Researcher: An arginine projecting from a helix, surrounded by other basic side chains, marks this site on a cytotoxin from the Terrabacteria group. The binder is an antibody Fv, with heavy (HC) and light (LC) chains each numbered sequentially.

Target: MIVGRTERFKRAAKKLSREDRARLDRALERFAQNPSHPSLGVKRIQATDRIWEGRASDSLRFTFERIEAGIVLRNVGAHDETLKNP

Starting design: VH: EVQLVESGGALVQPGRSLRLSCAASGFTLKDYDMHWVRQAPGKGLEWVSGIYYYRGTTGYADSVKGRFTISRDNAKNSLYLQVNSLRAEDTALYYCVKDPNASEGQKSPEEFEQYWGQGTLVTVSS VL: DIVMTQFPLSLPVTPGEPASISCRSSQSLVDVLDETPLDWYLQKPGQSPQLLIYLASDRASGVPDRFSGSGSGTDFTLKISRVEAEDVGVYYCMQGYLGRTFGQGTRLEIK

Modelled complex:
Amino acid sequence: MIVGRTERFKRAAKKLSREDRARLDRALERFAQNPSHPSLGVKRIQATDRIWEGRASDSLRFTFERIEAGIVLRNVGAHDETLKNP
Amino acid sequence: EVQLVESGGALVQPGRSLRLSCAASGFTLKDYDMHWVRQAPGKGLEWVSGIYYYRGTTGYADSVKGRFTISRDNAKNSLYLQVNSLRAEDTALYYCVKDPNASEGQKSPEEFEQYWGQGTLVTVSS
Amino acid sequence: DIVMTQFPLSLPVTPGEPASISCRSSQSLVDVLDETPLDWYLQKPGQSPQLLIYLASDRASGVPDRFSGSGSGTDFTLKISRVEAEDVGVYYCMQGYLGRTFGQGTRLEIK
């Protein structure tokens, strides 16, 4: 599976604590093994054609697009911040 | 110029509490990741706790979780570490550390560097 | 916790000669950004620690270019191309991937 990262995703991830980066890293590992894992809560964002959301923790969300060979990570952060700028 | 001045270290009995303080100058404390690192006499360095500029998230070493609380007071530009239920193994020189990781904004060149204070000594003995 | 192991623990060096210190982590330190948050510190006698290298290989501001860091994954090296008298002290590696953990330190001495 290919995992792309936008520049916006990289900037957002750099703001996270080391603990939250590790939570994100573990969530992406779970996603790679099973995209339907219940803890991830993957769903398409309403009013978008192709942007999806997953959970890295109770307070930490990431957004992505699906592509033929994998995904492109778009944003990460608090729930409200990622929904405003998916 | 960036300065970090720690205070609050003392000689105390096991089970007691202290509040360590770190007064910061030369930068806006809330805009940076900040840490406490300790060093027992004659021993190596041990990270204790951190508070991150982004959303004020905190982290703790396993050895201090549940006993220590990191906090900051933005009006006083100060970092704190509440150290409760002190044990002999908590005896150390406690350093306040400024990390260069920071919020966006115009900053002087000095603010992009890591700084350590001189430390405040906590001695726990009966 | 991620354990950081340094080798050697004591390193006597003749001035002008190279020195090399190794650090090994108990797991890979490569993070979600493909960065490796592995830092090196020097604590000179009687002083607070100072950052030398961050992200495995980037020199901190004001650090002489005789200091270089390398490695990835679990195995890391700090090199001093020509040791000077002011390089005496204890060197620590630190991982910043999950929490923060220091190695036990390497004492560099002039023999």

Modeller: Every structure and binding effect here is computed, and however plausible, none is measured.

Researcher: How do HC Tyr54→Arg and Pro100→Leu affect recognition?

Modeller: Predicted recognition suffers. HC Tyr54, in CDR-H2, lies against target Lys15 and Leu16 and hydrogen-bonds to Glu81, while HC Pro100 makes no lasting contact. Arginine may fit the ring's place poorly, but the variant's pose is too uncertain to show new contacts.

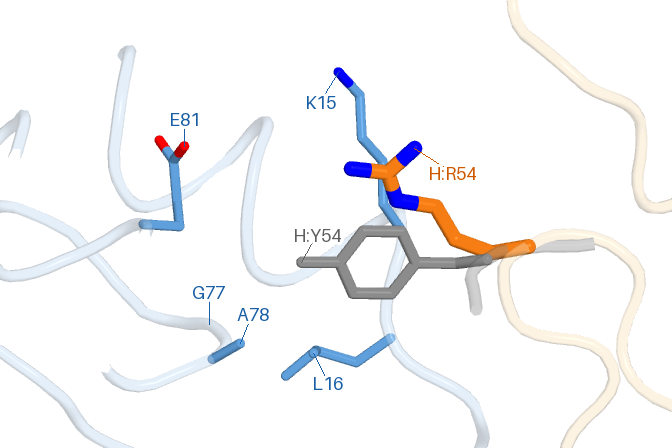
HC Tyr54→Arg near target Lys15, Leu16 and Glu81, with the old side chain gray, the new orange and the target blue. These views use one predicted model apiece and draw its polar contacts as dashes; the text counts only contacts that most of the models share.

Researcher: Does HC Tyr53→Phe with LC Gly96→Arg, Tyr97→Pro and Gly99→Pro gain or lose affinity?

Modeller: It loses much predicted affinity and has no reliable pose. In CDR-L3, LC Gly96's backbone bonds to target Arg18, and LC Tyr97 to target Asp25. Proline cannot supply tyrosine's hydroxyl, and arginine may repel Arg18.

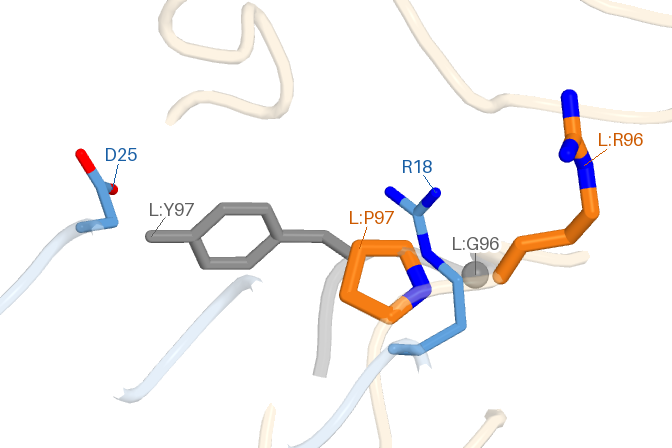
LC Tyr97→Pro and Gly96→Arg, overlaid on the earlier pose, near target Arg18 and Asp25.

Researcher: Would HC Tyr54→Phe with LC Gly96→Leu bind less well than the current lead?

Modeller: Yes, less well in the model, with no clear pose. Phenylalanine lacks the hydroxyl to bond with target Glu81, and leucine may crowd target Arg18.

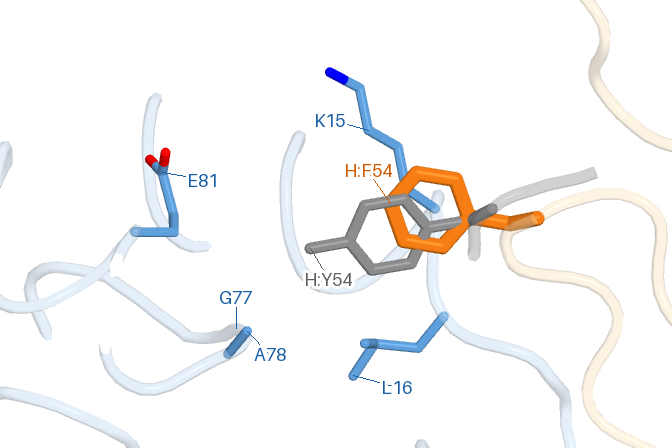
HC Tyr54→Phe near target Lys15, Leu16 and Glu81.

Researcher: What's the verdict on LC Leu33→Tyr, Pro37→Trp, Gly96→Asp and Tyr97→Asp?

Modeller: Unfavorable: much weaker predicted binding, and an unresolved pose. LC Leu33, in CDR-L1, rests on target Lys10, Ala13 and Lys14. Larger rings may crowd this loop, and LC Asp97 could repel target Asp25.

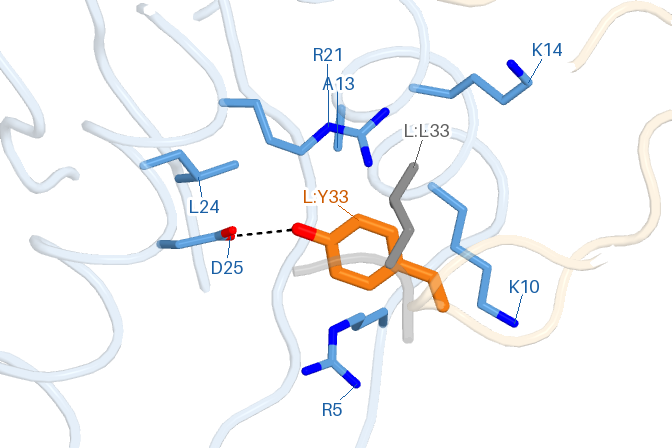
LC Leu33→Tyr near target Lys10, Ala13 and Lys14.

Researcher: Do HC Tyr52→Asn, Tyr53→Thr and Tyr54→Glu with LC Glu35→Tyr disrupt association?

Modeller: Yes, predicted association is badly disrupted, leaving no dependable pose. The three lost tyrosines cover target Lys15 to Ser17 and Glu19. Smaller polar residues probably cover less, and HC Glu54 could repel target Glu81.

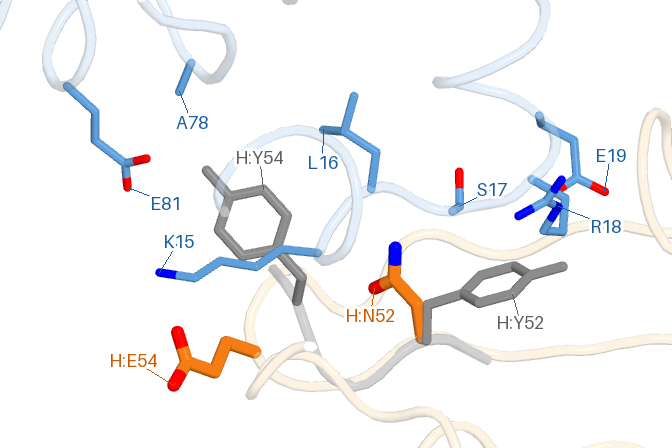
HC Tyr54→Glu and Tyr52→Asn, overlaid on the earlier pose, near target Lys15, Glu19 and Glu81.

Researcher: Keep or cut HC Tyr52→Phe and Thr57→Arg with LC Val32→Ile and Gly99→Phe?

Modeller: Cut; predicted binding worsens. Phenylalanine cannot make HC Tyr52's hydrogen bond to target Glu19. LC Val32 sits against target Phe9, Leu24 and Asp25, but without a trustworthy pose, isoleucine's fit is unknown.

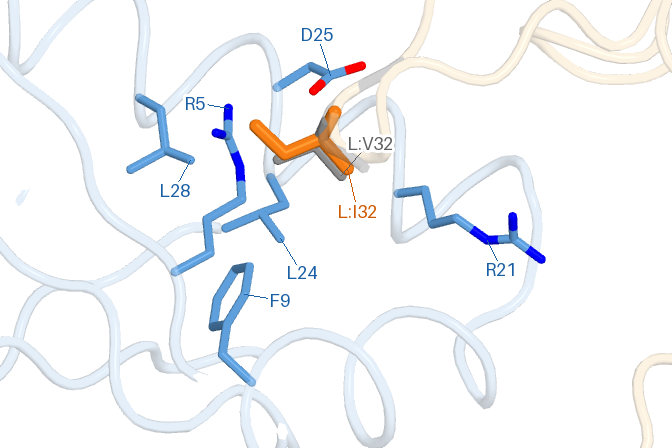
LC Val32→Ile near target Phe9, Leu24 and Asp25.

Researcher: What happens to recognition with HC Arg55→Gly and Ala102→Pro plus LC Asp31→Asn and Pro37→Ser?

Modeller: Predicted recognition suffers greatly, and the pose is uncertain. The charges behind two salt bridges go: HC Arg55 to target Glu81, and LC Asp31 to target Arg21. Blame cannot be divided among the replacements.

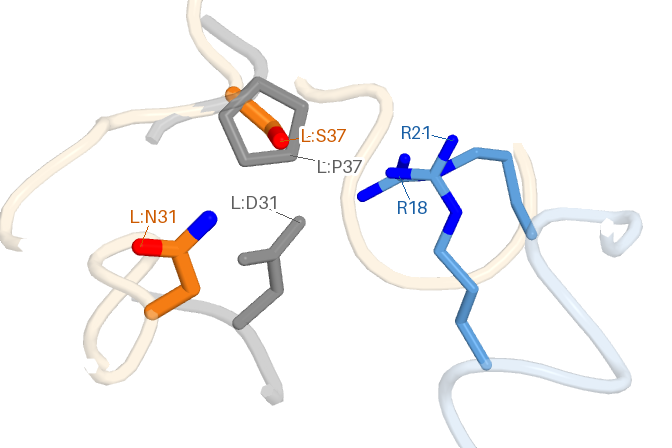
LC Asp31→Asn and Pro37→Ser, overlaid on the earlier pose, near target Arg18 and Arg21.

Researcher: Does HC Tyr54→Arg with LC Gly99→Pro gain or lose affinity?

Modeller: It loses predicted affinity, again without a firm pose. LC Gly99 only grazes target Glu19, so I suspect the missing tyrosine, though proline could also distort CDR-L3.

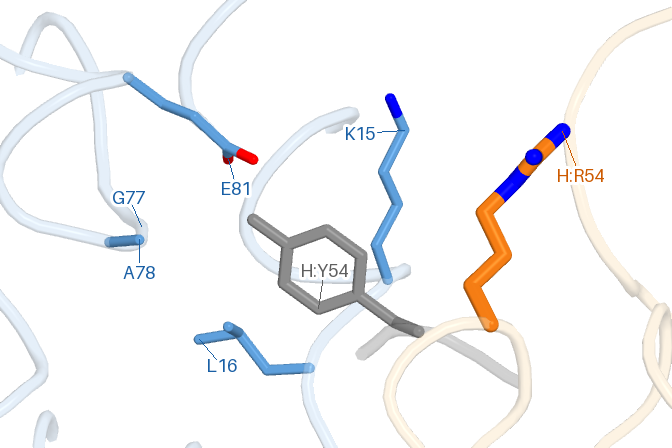
HC Tyr54→Arg, overlaid on the earlier pose, near target Lys15, Leu16 and Glu81.

Researcher: Would HC Tyr53→Leu and Arg55→Lys with LC Gly96→Ala and Leu98→Phe bind less well?

Modeller: Yes, it is expected to. HC Tyr53 leans on target Lys15, and LC Leu98 on target Ala22. These replacements are fairly conservative, and no convincing pose emerges to explain the loss.

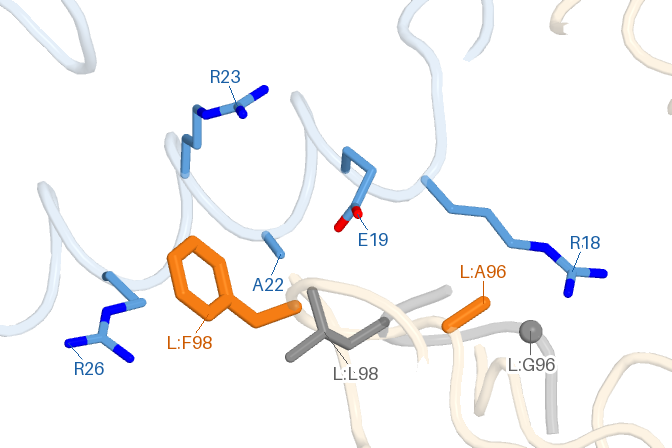
LC Leu98→Phe and Gly96→Ala near target Arg18, Ala22 and Arg26.

Researcher: What's the verdict on HC Tyr52→Trp with LC Asp31→Ala, Gly99→Asp and Arg100→Tyr?

Modeller: Unfavorable: far weaker modelled binding, with placement unclear. Alanine cannot pair with target Arg21, tryptophan may miss the bond to target Glu19, and LC Asp99 could repel that glutamate.

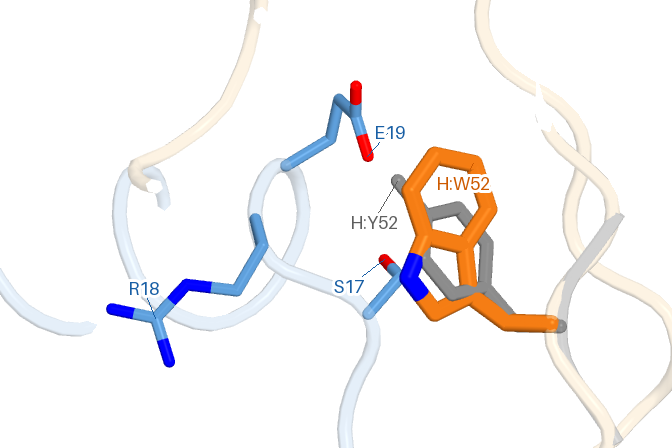
HC Tyr52→Trp, overlaid on the earlier pose, near target Ser17 and Glu19.

Researcher: Do HC Arg55→Leu and LC Pro37→Ser disrupt association?

Modeller: No, predicted association is strongly promoted, and this becomes the current lead. HC Leu55 gives up the salt bridge to target Glu81, keeps contact with Ala78 and adds Asp20 and Leu60, suggesting that this partly hydrophobic patch suits a nonpolar side chain. LC Ser37 hydrogen-bonds to target Arg18, which proline only brushed. Arg18 also gains a salt bridge from LC Asp39 while losing its bond to LC Gly96, and HC Thr57 now bonds to target Asp20. The two replacements share the credit.

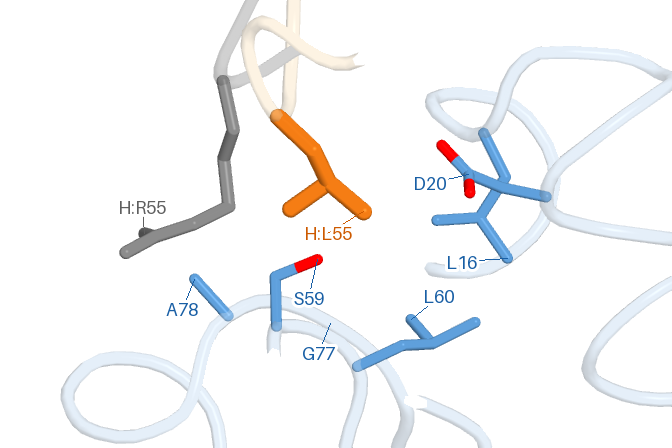
HC Arg55→Leu, with the old binder overlaid on the new pose, near target Asp20, Leu60 and Ala78.

Researcher: Keep or cut HC Tyr53→Trp, Tyr54→Phe, Thr57→Met and Thr58→Ser?

Modeller: Cut; predicted binding worsens sharply, and the pose becomes unreliable. In the current lead, HC Tyr54 bonds to target Glu81 and Ala78's backbone, and HC Thr57 to target Asp20. Losing both hydroxyls plausibly hurts.

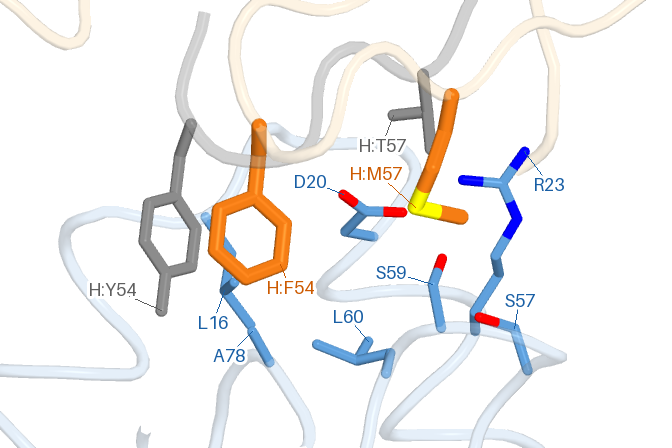
HC Tyr54→Phe and Thr57→Met near target Leu16, Asp20 and Ala78.

Researcher: How do HC Tyr54→Trp and Gly59→Asn with LC Leu33→Tyr and Gly96→Ala affect recognition?

Modeller: Predicted recognition suffers severely, with no settled pose. HC Tyr54 and LC Leu33 each nestle against several target residues, so bulkier rings may not fit.

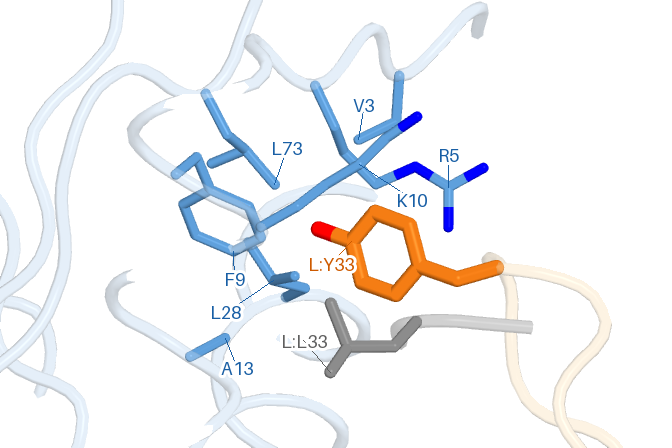
LC Leu33→Tyr, overlaid on the earlier pose, near target Phe9, Lys10 and Ala13.

Researcher: Does HC Tyr54→Arg with HC Gly59→Ala, Ala102→Glu and Glu104→Gln gain or lose affinity?

Modeller: It loses a great deal of predicted affinity. HC Arg54 holds target Lys15, bonding to its backbone, but abandons Leu16, Gly77, Ala78 and Glu81. In CDR-H3, HC Gln104 loses the salt bridge to target Arg11. A new bridge from LC Glu35 to target Lys14 apparently cannot compensate.

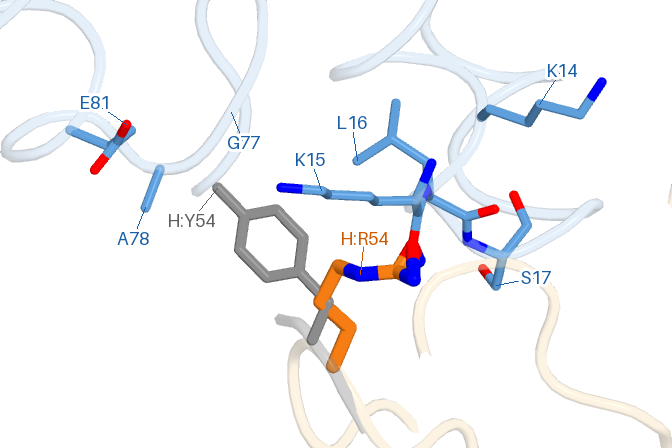
HC Tyr54→Arg near target Lys15, Leu16, Ala78 and Glu81.

Researcher: Would HC Tyr54→Arg with LC Val32→Ile bind less well?

Modeller: Yes, less well by prediction. HC Arg54 retains only target Lys15. LC Ile32 reaches target Leu28 but loses Phe9, Leu24 and the backbone bond to Asp25. The tyrosine's loss is the likelier cause, since every variant lacking it has fared worse.

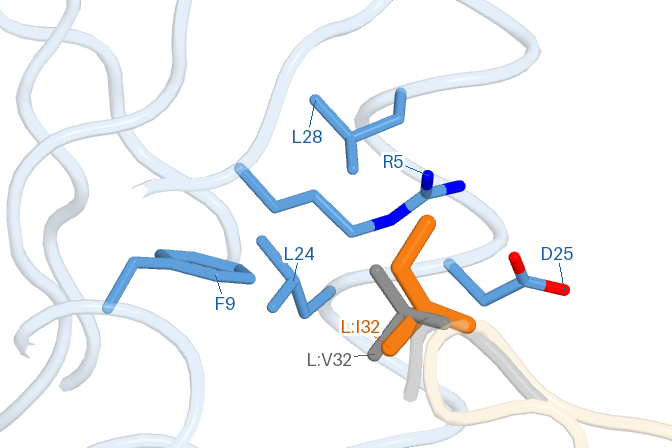
LC Val32→Ile near target Arg5, Phe9 and Leu28.

Researcher: What's the verdict on HC Gly105→Asp with LC Val32→Ile, Gly96→Ala and Leu98→Asp?

Modeller: Favorable: stronger predicted binding, so all four are carried forward. LC Ile32 keeps valine's backbone bonds to target Arg5 and Asp25 and its contact with Phe9, trading Leu24 for Leu28 and Leu73. Its extra carbon seems to fill this hydrophobic patch. LC Ala96 rests on target Arg18, and LC Asp98 forms a salt bridge with target Arg26, which leucine hardly reached. HC Asp105 makes no lasting contact.

Elsewhere, LC Glu35 and Arg100 pair with target Lys14 and Glu19, while LC Ser37 loses its bond to target Arg18. No single replacement can claim the gain.

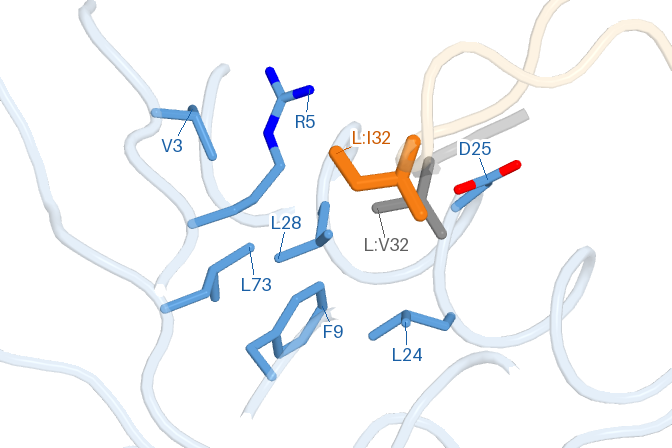
LC Val32→Ile near target Phe9, Leu28 and Leu73.

Researcher: Which design is best overall?

Modeller: That last variant, predicted to bind far better than the start, with a confidently modelled interface. It carries HC Leu55 and Asp105 with LC Ile32, Ser37, Ala96 and Asp98.

Final design: VH: EVQLVESGGALVQPGRSLRLSCAASGFTLKDYDMHWVRQAPGKGLEWVSGIYYYLGTTGYADSVKGRFTISRDNAKNSLYLQVNSLRAEDTALYYCVKDPNASEDQKSPEEFEQYWGQGTLVTVSS VL: DIVMTQFPLSLPVTPGEPASISCRSSQSLVDILDETSLDWYLQKPGQSPQLLIYLASDRASGVPDRFSGSGSGTDFTLKISRVEAEDVGVYYCMQAYDGRTFGQGTRLEIK

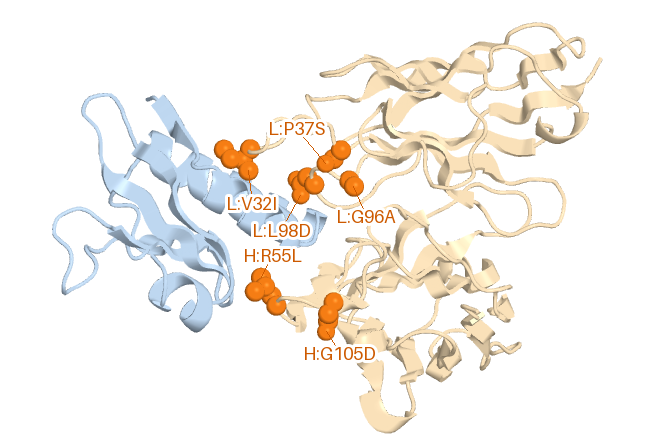
The final complex, with the target pale blue, the binder pale orange and side chains differing from the start as orange spheres.

Researcher: What does this target want from a binder?

Modeller: The predictions favor hydroxyls in CDR-H2: HC Tyr52 for target Glu19, HC Tyr54 for target Glu81 and Ala78, and HC Thr57 for target Asp20. They favor aliphatic side chains at HC 55, against target Leu60, and at LC 32 and 33, against target Phe9 and Ala13. Acids at LC 31, 34, 35, 39 and 98 pair with the target's arginines and Lys14, while a small residue suits LC 96.

They argue against replacing HC Tyr54, neutralizing LC Asp31, putting prolines in CDR-L3 or adding bulk at LC 33 and 96. Because replacements always come in groups, each preference remains an inference.